# Designing an antibody Fv against a bacterial protein-tyrosine-phosphatase

The target is a bacterial protein-tyrosine-phosphatase, whose residues appear without a prefix: MKSFLFVCLGNICRSPTAEAVFKFQAKQAGYDFKVSSAGTGAWHEGEPPDERSIKAGMKRGYDFQGQISRKISQKDFLEYDYILAMDKSNYQDLIMMCPEYLVPKISLFLNFSTGSRLDEVPDPYYGGKDGFNDVLDLIEQASEGLILSLN

The starting Fv has heavy (H:) and light (L:) chains, each numbered sequentially: VH: EVQLQQSGPGLVKPSQTLSLTCAISGDSITSSPSILNWIRQSPSRGLEWLGRTFIGPVQGNDYAVSVKSRITINPDTSKNQFSLQLNSVTPEDTAVYYCARLVFIQGPGEPVTVREVWGQGTMVTVSS VL: QAVVTQPASVSGSPGQSITISCTGTSSDDGEIDFVSWYQQHPGKAPKLIIYEVSKRPSGISYRFSGSKSGNTASLTISGLQAEDEANYYCSSDGGGRSFGGGTKVTVL

Predicted complex (target, then binder):
Amino acid sequence: MKSFLFVCLGNICRSPTAEAVFKFQAKQAGYDFKVSSAGTGAWHEGEPPDERSIKAGMKRGYDFQGQISRKISQKDFLEYDYILAMDKSNYQDLIMMCPEYLVPKISLFLNFSTGSRLDEVPDPYYGGKDGFNDVLDLIEQASEGLILSLN
Amino acid sequence: EVQLQQSGPGLVKPSQTLSLTCAISGDSITSSPSILNWIRQSPSRGLEWLGRTFIGPVQGNDYAVSVKSRITINPDTSKNQFSLQLNSVTPEDTAVYYCARLVFIQGPGEPVTVREVWGQGTMVTVSS
Amino acid sequence: QAVVTQPASVSGSPGQSITISCTGTSSDDGEIDFVSWYQQHPGKAPKLIIYEVSKRPSGISYRFSGSKSGNTASLTISGLQAEDEANYYCSSDGGGRSFGGGTKVTVL
């Protein structure tokens, strides 16, 4: 059973959304994967996802139940086959934490997108409400591409 | 096959900068994601990791706390080399210095494997 | 500043199996989950023989195997041969690399 960890800074906006979207799309494609998310920072540990992310995602049918922000740990690099960074800052933080021989598990999430020219999912936290839908669009495309690459 | 050839002076005076170069042959430094390390070895401290630099989608350096204020590791992709600079050396920096390159290898439909190649070592003495 | 410890020496006769331990300071940090092993003959650079506790790079003999139990990783050399006489180092990577003090293997 393959395992996937989505990572952003706070684990309240981008990576919880990616977790919810990928769980849904993987199930629709007939996969039963281990899927989780984490943050490179601990500022929001113990908090649920940002209400704006939940609202935007639920309008599209995605489920965020049970998600609680946590900081990535050394054990995560062992436990997950794929570690997907939302942006280059997340990627850099991850390779600095990662045991050297496990670095190939880390990728930029948007590298799996077939339709986007962007290589980073923007942080919507300080932006307007349209930013959460833009993030969702990018995440959906990358998640679909990731599932297709598993064939 | 792939080899790492080290170069640099074997004698450095205290307070000066130690500079070493590691040249890669048989492969390009950018042909695949890789990690470039510097390690030193002395009778008193054994093997001691100094730092590493990452070659891939995003560049990054990670330095040992003990030398972080004095060390720089630089890749030079046009020369297929990477370097170590250690500032303000003291006799405690006397050691054999090694470069090492970790390369991640994956064929179609195969699991990722690794290859790690070390340079021959350079004895550096810090003395007047 | 993860620290791993090794015995100073281990000896065995040709054909025997020997085991070298590498013990971490805390299992909660996962120090031994990322252990690698290096062989170093006199005057030569270290050579990677085991990574990720138990994986062998291409070209490394099946006589070398790695395992872990609790807070201790182990390197086992089966069918001990004269050329196995060397220093062996474990290394952990928990936010920076750390090497053990090394174990001299003597073939009797």

All structures here are computer models, and all effects on binding are predicted from them rather than measured.

1. What is the net effect on binding of changing L:Arg97 to Met? A predicted loss. In CDR-L3, the arginine forms a salt bridge with the target's Glu100 and a hydrogen bond to Tyr101. Uncharged methionine keeps neither and only grazes Glu100, while L:Ser36 also loses touch with Tyr101. The missing polar interactions are the likely cost, and the starting design remains the template, the best design so far.

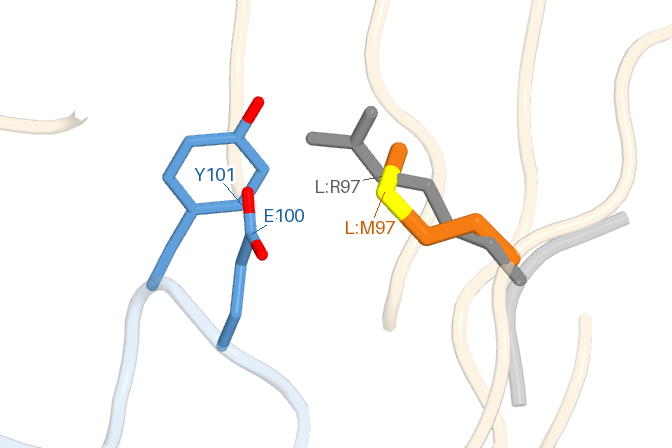
L:Arg97 to Met, with the old side chain in gray, the new one in orange, and target residues Glu100 and Tyr101 in blue. Each close-up shows one of several predicted models, with close polar atoms joined by dashes; only those that persist from model to model count as bonds in the text.

2. Should H:Gly60 to Ala, together with L:Arg97 to Lys, count as a gain in binding? Yes, the pair is predicted to bind better. In CDR-H2, glycine hardly reaches Gln92, whereas alanine, with its added methyl group, rests against Gln92 and Ile95. Lysine preserves the salt bridge to Glu100 and lies against that residue, though the hydrogen bond to Tyr101 goes. Either replacement could be responsible, and both enter the template.

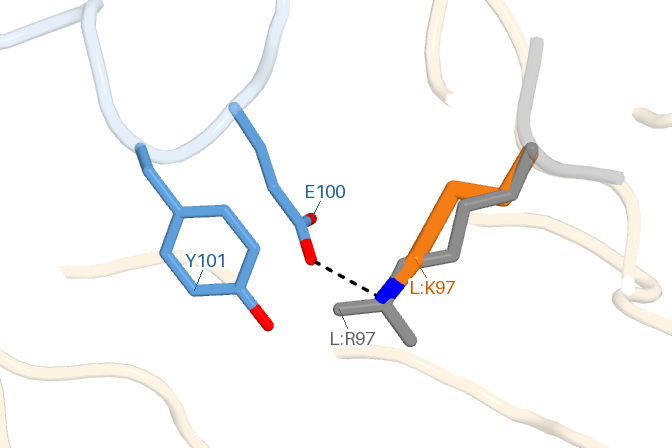
L:Arg97 to Lys, beside target residues Glu100 and Tyr101.

3. Up, down or flat: where does binding go with H:Phe104 to Val plus L:Ile32 to Val? Flat, by prediction. The smaller CDR-H3 side chain still meets Tyr101 and Pro104, and position L:32 has no lasting target contact in either form. Nearby packing is reshuffled: Val103, for example, touches H:Phe54 instead of H:Ile35, and H:Val112 leaves Pro104. Neither replacement is kept.

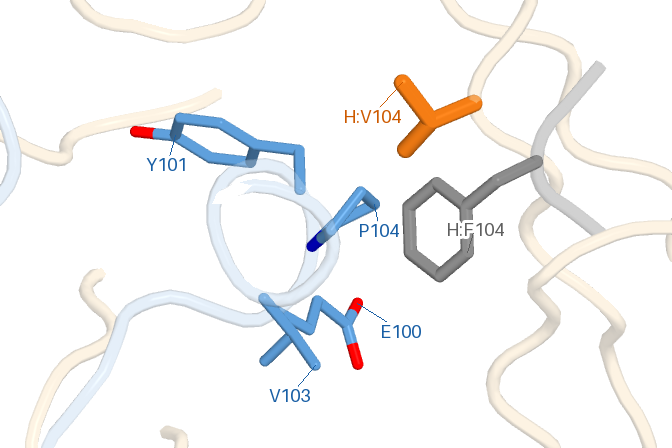
H:Phe104 to Val, with target residues Glu100, Tyr101, Val103 and Pro104.

4. Does H:Phe104 to Tyr weaken or strengthen the grip on the target? Neither, as the modelled grip is essentially unchanged. Tyrosine retains the contacts with Tyr101 and Pro104, extends to Glu100 and Val103, and hydrogen-bonds to the Glu100 backbone. Elsewhere, some contacts form and others break. The new bond may only repay the cost of taking a hydroxyl out of water, and the template keeps phenylalanine.

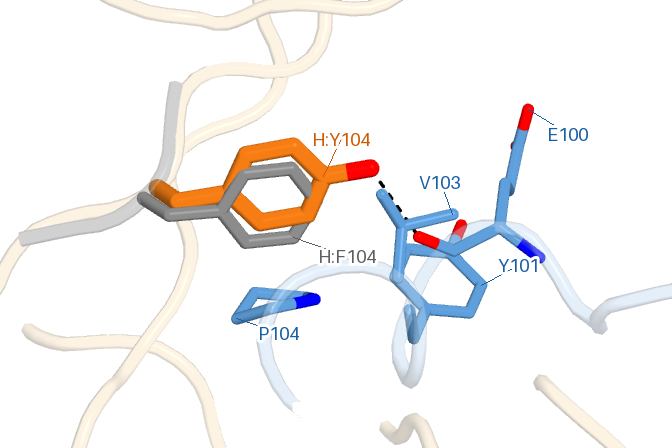
H:Phe104 to Tyr, with target residues Glu100, Tyr101, Val103 and Pro104.

5. Would a colleague be right that L:Gly95 to Ser binds more poorly than the template? No, predicted binding is comparable. This CDR-L3 glycine only brushes Gln74, Met96 and Met97, and serine finds no stable partner on the target. Little seems to be at stake for either residue, and glycine stays.

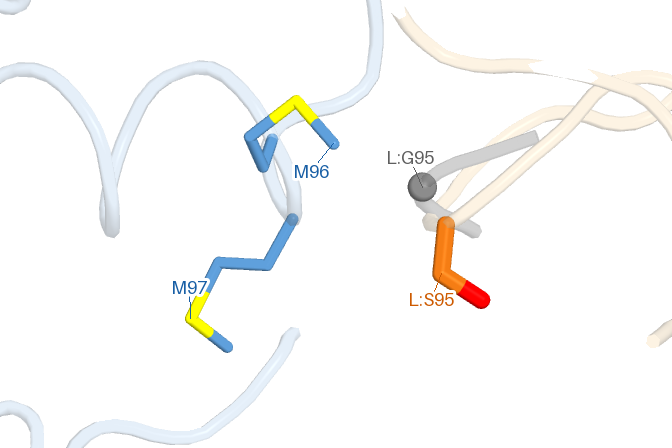
L:Gly95 to Ser, with target residues Met96 and Met97.

6. What does H:Phe104 to Ser do to binding overall? It has no net effect in the prediction. Serine gives up the ring's packing against Tyr101 but hydrogen-bonds to that residue's backbone and still touches Pro104. Meanwhile L:Glu52 reaches Leu78, and H:Val112 parts from Pro104. The polar contact may make up for the lost nonpolar surface. The template is unchanged.

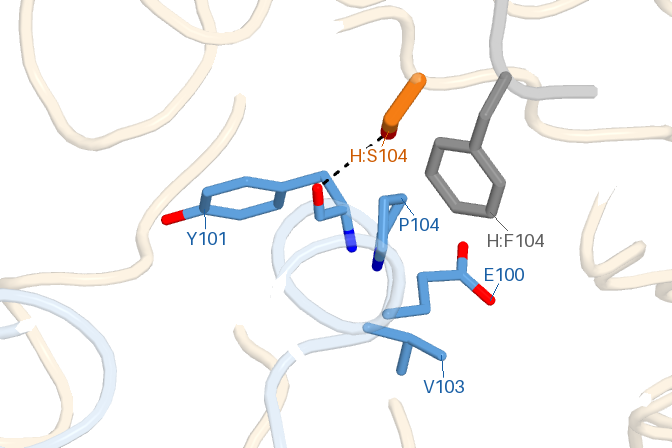
H:Phe104 to Ser, with target residues Glu100, Tyr101, Val103 and Pro104.

7. Is H:Phe104 to Leu a replacement that gains binding? No, it is predicted to lose binding. Leucine sits against Tyr101 and Pro104 just as phenylalanine does, so the contacts do not explain the drop. Nor does a simple need for bulk or an aromatic ring, since valine and serine are tolerated. Phenylalanine stays.

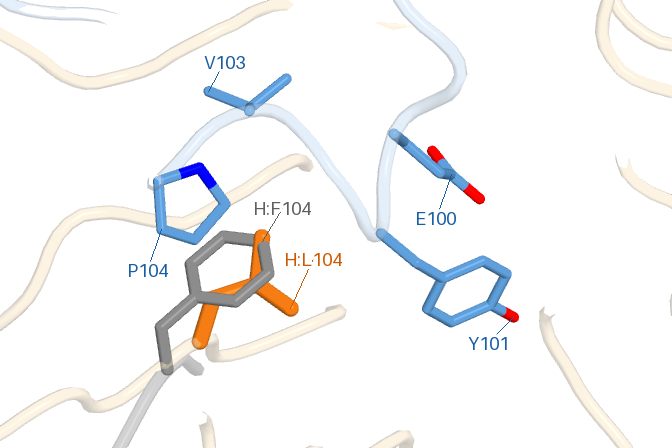
H:Phe104 to Leu, with target residues Glu100, Tyr101, Val103 and Pro104.

8. Does L:Lys97 to Asn send binding up, send it down or leave it flat? Down, in the model. Lysine lies along Glu100 and pairs with its charge, while the shorter, neutral asparagine scarcely reaches it. Together with the methionine in round 1, this suggests that the position needs a positive charge on a long side chain. The template keeps lysine.

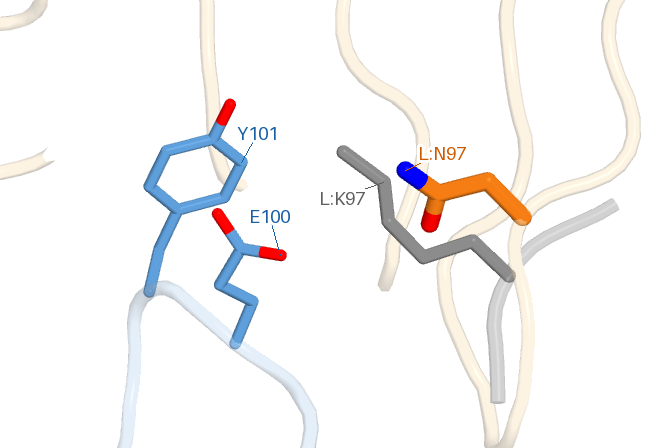
L:Lys97 to Asn, beside target residues Glu100 and Tyr101.

9. Does H:Leu102 to Glu tighten or loosen the binder's hold? It loosens the predicted hold. This CDR-H3 leucine nestles against Glu100 and Tyr101. Glutamate loses the Tyr101 contact and brings its own negative charge close to Glu100. Repulsion and lost packing probably both contribute, and leucine is retained.

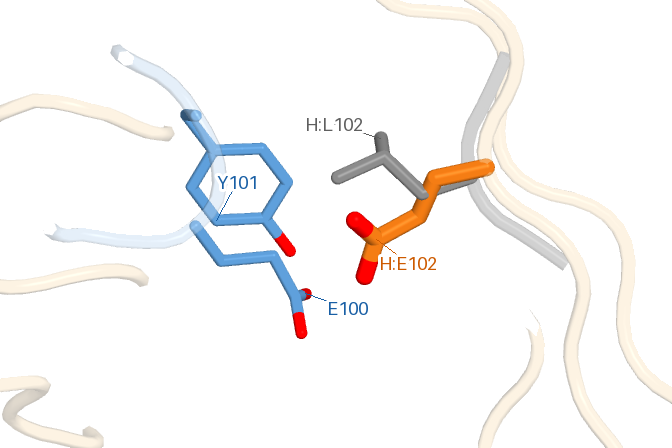
H:Leu102 to Glu, beside target residues Glu100 and Tyr101.

10. Is it true that H:Ile35 to Phe, combined with L:Glu31 to Phe, binds less well than the template? No, computed binding is about the same. In CDR-H1, phenylalanine keeps isoleucine's contacts with Glu100 and Val103 and adds Ile95. Position L:31 has no consistent target contact before or after. The backbone of H:Gln59 gains a hydrogen bond to Gln92 as H:Ala60 leaves that residue. The changes bring no clear advantage, so neither replacement is carried forward.

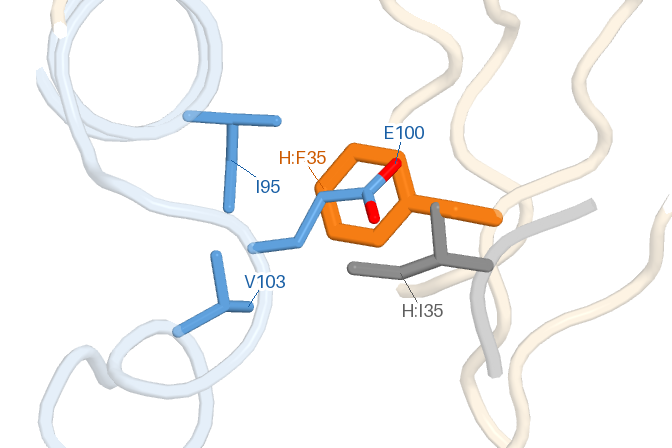
H:Ile35 to Phe, with target residues Ile95, Glu100 and Val103.

11. What is the net result of changing L:Phe34 to Leu? No change in expected binding. Both side chains at this CDR-L1 position cover Leu78, Pro99 and Leu102. That nonpolar patch appears to accept a branched hydrocarbon as readily as an aromatic ring. The template stays as it is.

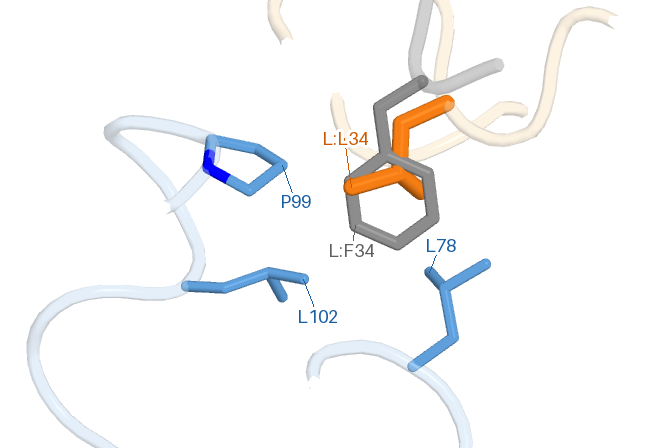
L:Phe34 to Leu, with target residues Leu78, Pro99 and Leu102.

12. Does L:Glu31 to Tyr qualify as a gain in binding? No, it is predicted to be neutral. Neither glutamate nor tyrosine settles against the target from this part of CDR-L1, which probably explains why trading a charge for a ring matters so little. Glutamate stays.

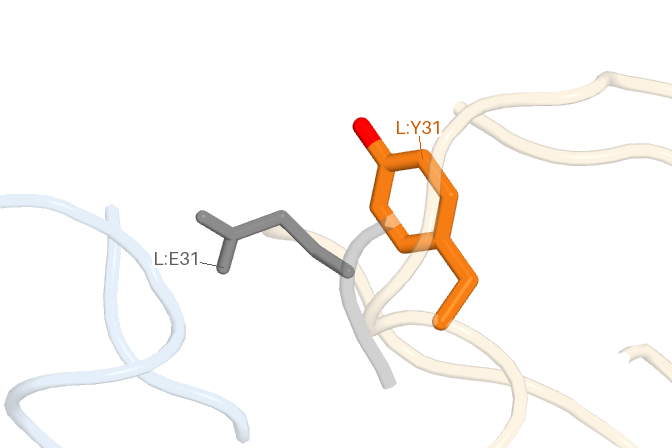
L:Glu31 to Tyr, with the old binder laid onto the new pose and no target residue near enough to draw.

13. Up, down or flat: how does H:Glu116 to Arg affect binding? Up, by prediction. The CDR-H3 glutamate hydrogen-bonds to Tyr101 but places a negative charge beside Glu100. Arginine gives up that bond and forms a salt bridge with Glu100, while H:Arg52 loses its own bridge to it. Packing shifts too, with H:Val112 and H:Val114 letting go as H:Pro33 meets Pro104 and L:Glu52 meets Leu78. Turning repulsion into attraction plausibly outweighs the losses, and arginine joins the template.

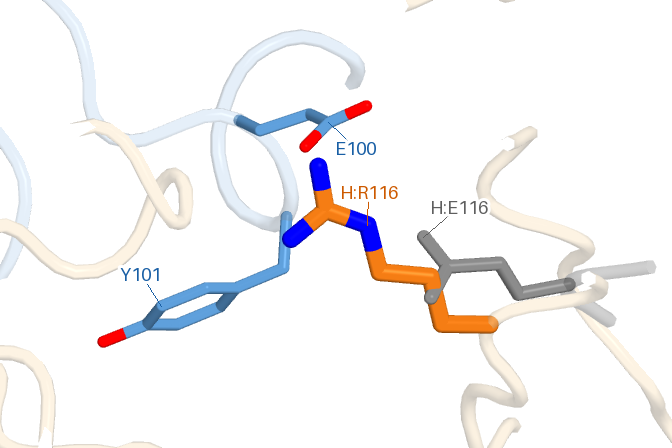
H:Glu116 to Arg, beside target residues Glu100 and Tyr101.

14. Does H:Ile35 to Trp weaken or strengthen the grip? It strengthens the modelled grip. Isoleucine touches Glu100 and Val103, whereas tryptophan spreads across Ile95, Met96 and Glu100 and hydrogen-bonds to the Ile95 backbone. H:Phe54 also picks up Tyr91 and Val103. Tryptophan offers a broader ring than the phenylalanine of round 10, plus an NH donor, which may explain the difference, although that round carries a second replacement. Tryptophan enters the template.

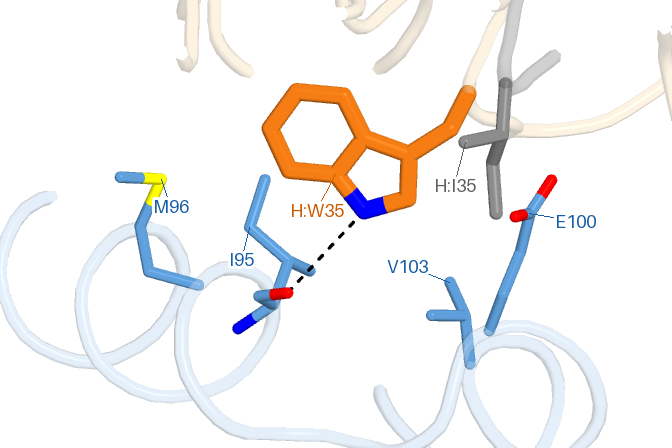
H:Ile35 to Trp, with target residues Ile95, Met96, Glu100 and Val103.

15. Would a colleague be right that H:Phe54 to Trp, along with L:Glu52 to Asp, binds more poorly than the template? Yes, predicted binding is far worse. The new CDR-H2 tryptophan keeps Ile95 and Val103 but trades packing against Tyr91 for a hydrogen bond. In CDR-L2, the shorter aspartate loses Leu78 and adds a hydrogen bond to Tyr101. H:Trp35 switches its backbone partner from Ile95 to Glu100 and leaves Met96, and H:Asn37 loses its bond to Glu100, though H:Arg52 regains its salt bridge. Crowding between the tryptophans is possible, but neither replacement can be blamed alone. Both are dropped.

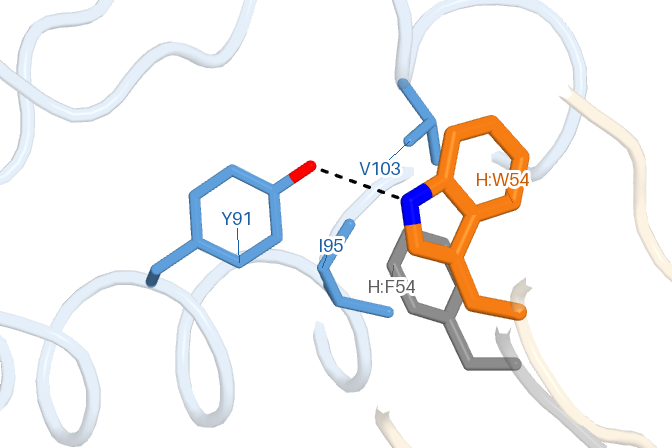
H:Phe54 to Trp, with target residues Tyr91, Ile95 and Val103.

The best design overall is the template from round 14, which carries H:Ile35 to Trp, H:Gly60 to Ala, H:Glu116 to Arg and L:Arg97 to Lys. It is predicted to bind far better than the start, and its interface is modelled with confidence.

Its sequence is: VH: EVQLQQSGPGLVKPSQTLSLTCAISGDSITSSPSWLNWIRQSPSRGLEWLGRTFIGPVQANDYAVSVKSRITINPDTSKNQFSLQLNSVTPEDTAVYYCARLVFIQGPGEPVTVRRVWGQGTMVTVSS VL: QAVVTQPASVSGSPGQSITISCTGTSSDDGEIDFVSWYQQHPGKAPKLIIYEVSKRPSGISYRFSGSKSGNTASLTISGLQAEDEANYYCSSDGGGKSFGGGTKVTVL

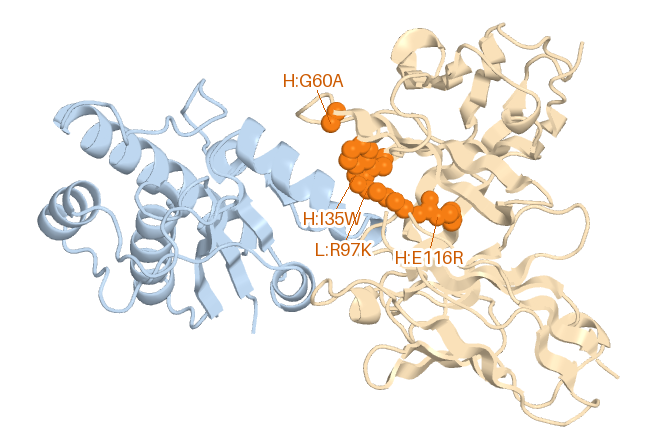
The whole final complex, with the target in pale blue, the binder in pale orange, and side chains that differ from the start as orange spheres.

What does this target want from a binder? Around its Glu100, the predictions favor long, positively charged side chains. H:Arg116 supplies the final salt bridge, supported by a hydrogen bond from H:Asn37. Lysine or arginine at L:97 also fares better than the neutral residues tried, although those comparisons precede H:Arg116, and L:Lys97 is not among the final contacts.

Beyond that charge, the predictions favor nonpolar and aromatic cover. Tryptophan at H:35 spans Ile95 and Met96 while bonding to the backbone, and leucine at H:102 lies against Glu100 and Tyr101. H:Phe54 covers Tyr91, Ile95 and Val103, with the small H:Ala60, never tested alone, beside Gln92. Either phenylalanine or leucine at L:34 suits the patch around Leu78 and Pro99.

The replacements tried at L:31, L:32, L:95 and H:104 offer no predicted gain. The models argue against acidic side chains near Glu100, neutral ones at L:97, leucine at H:104, and the pairing of tryptophan at H:54 with aspartate at L:52.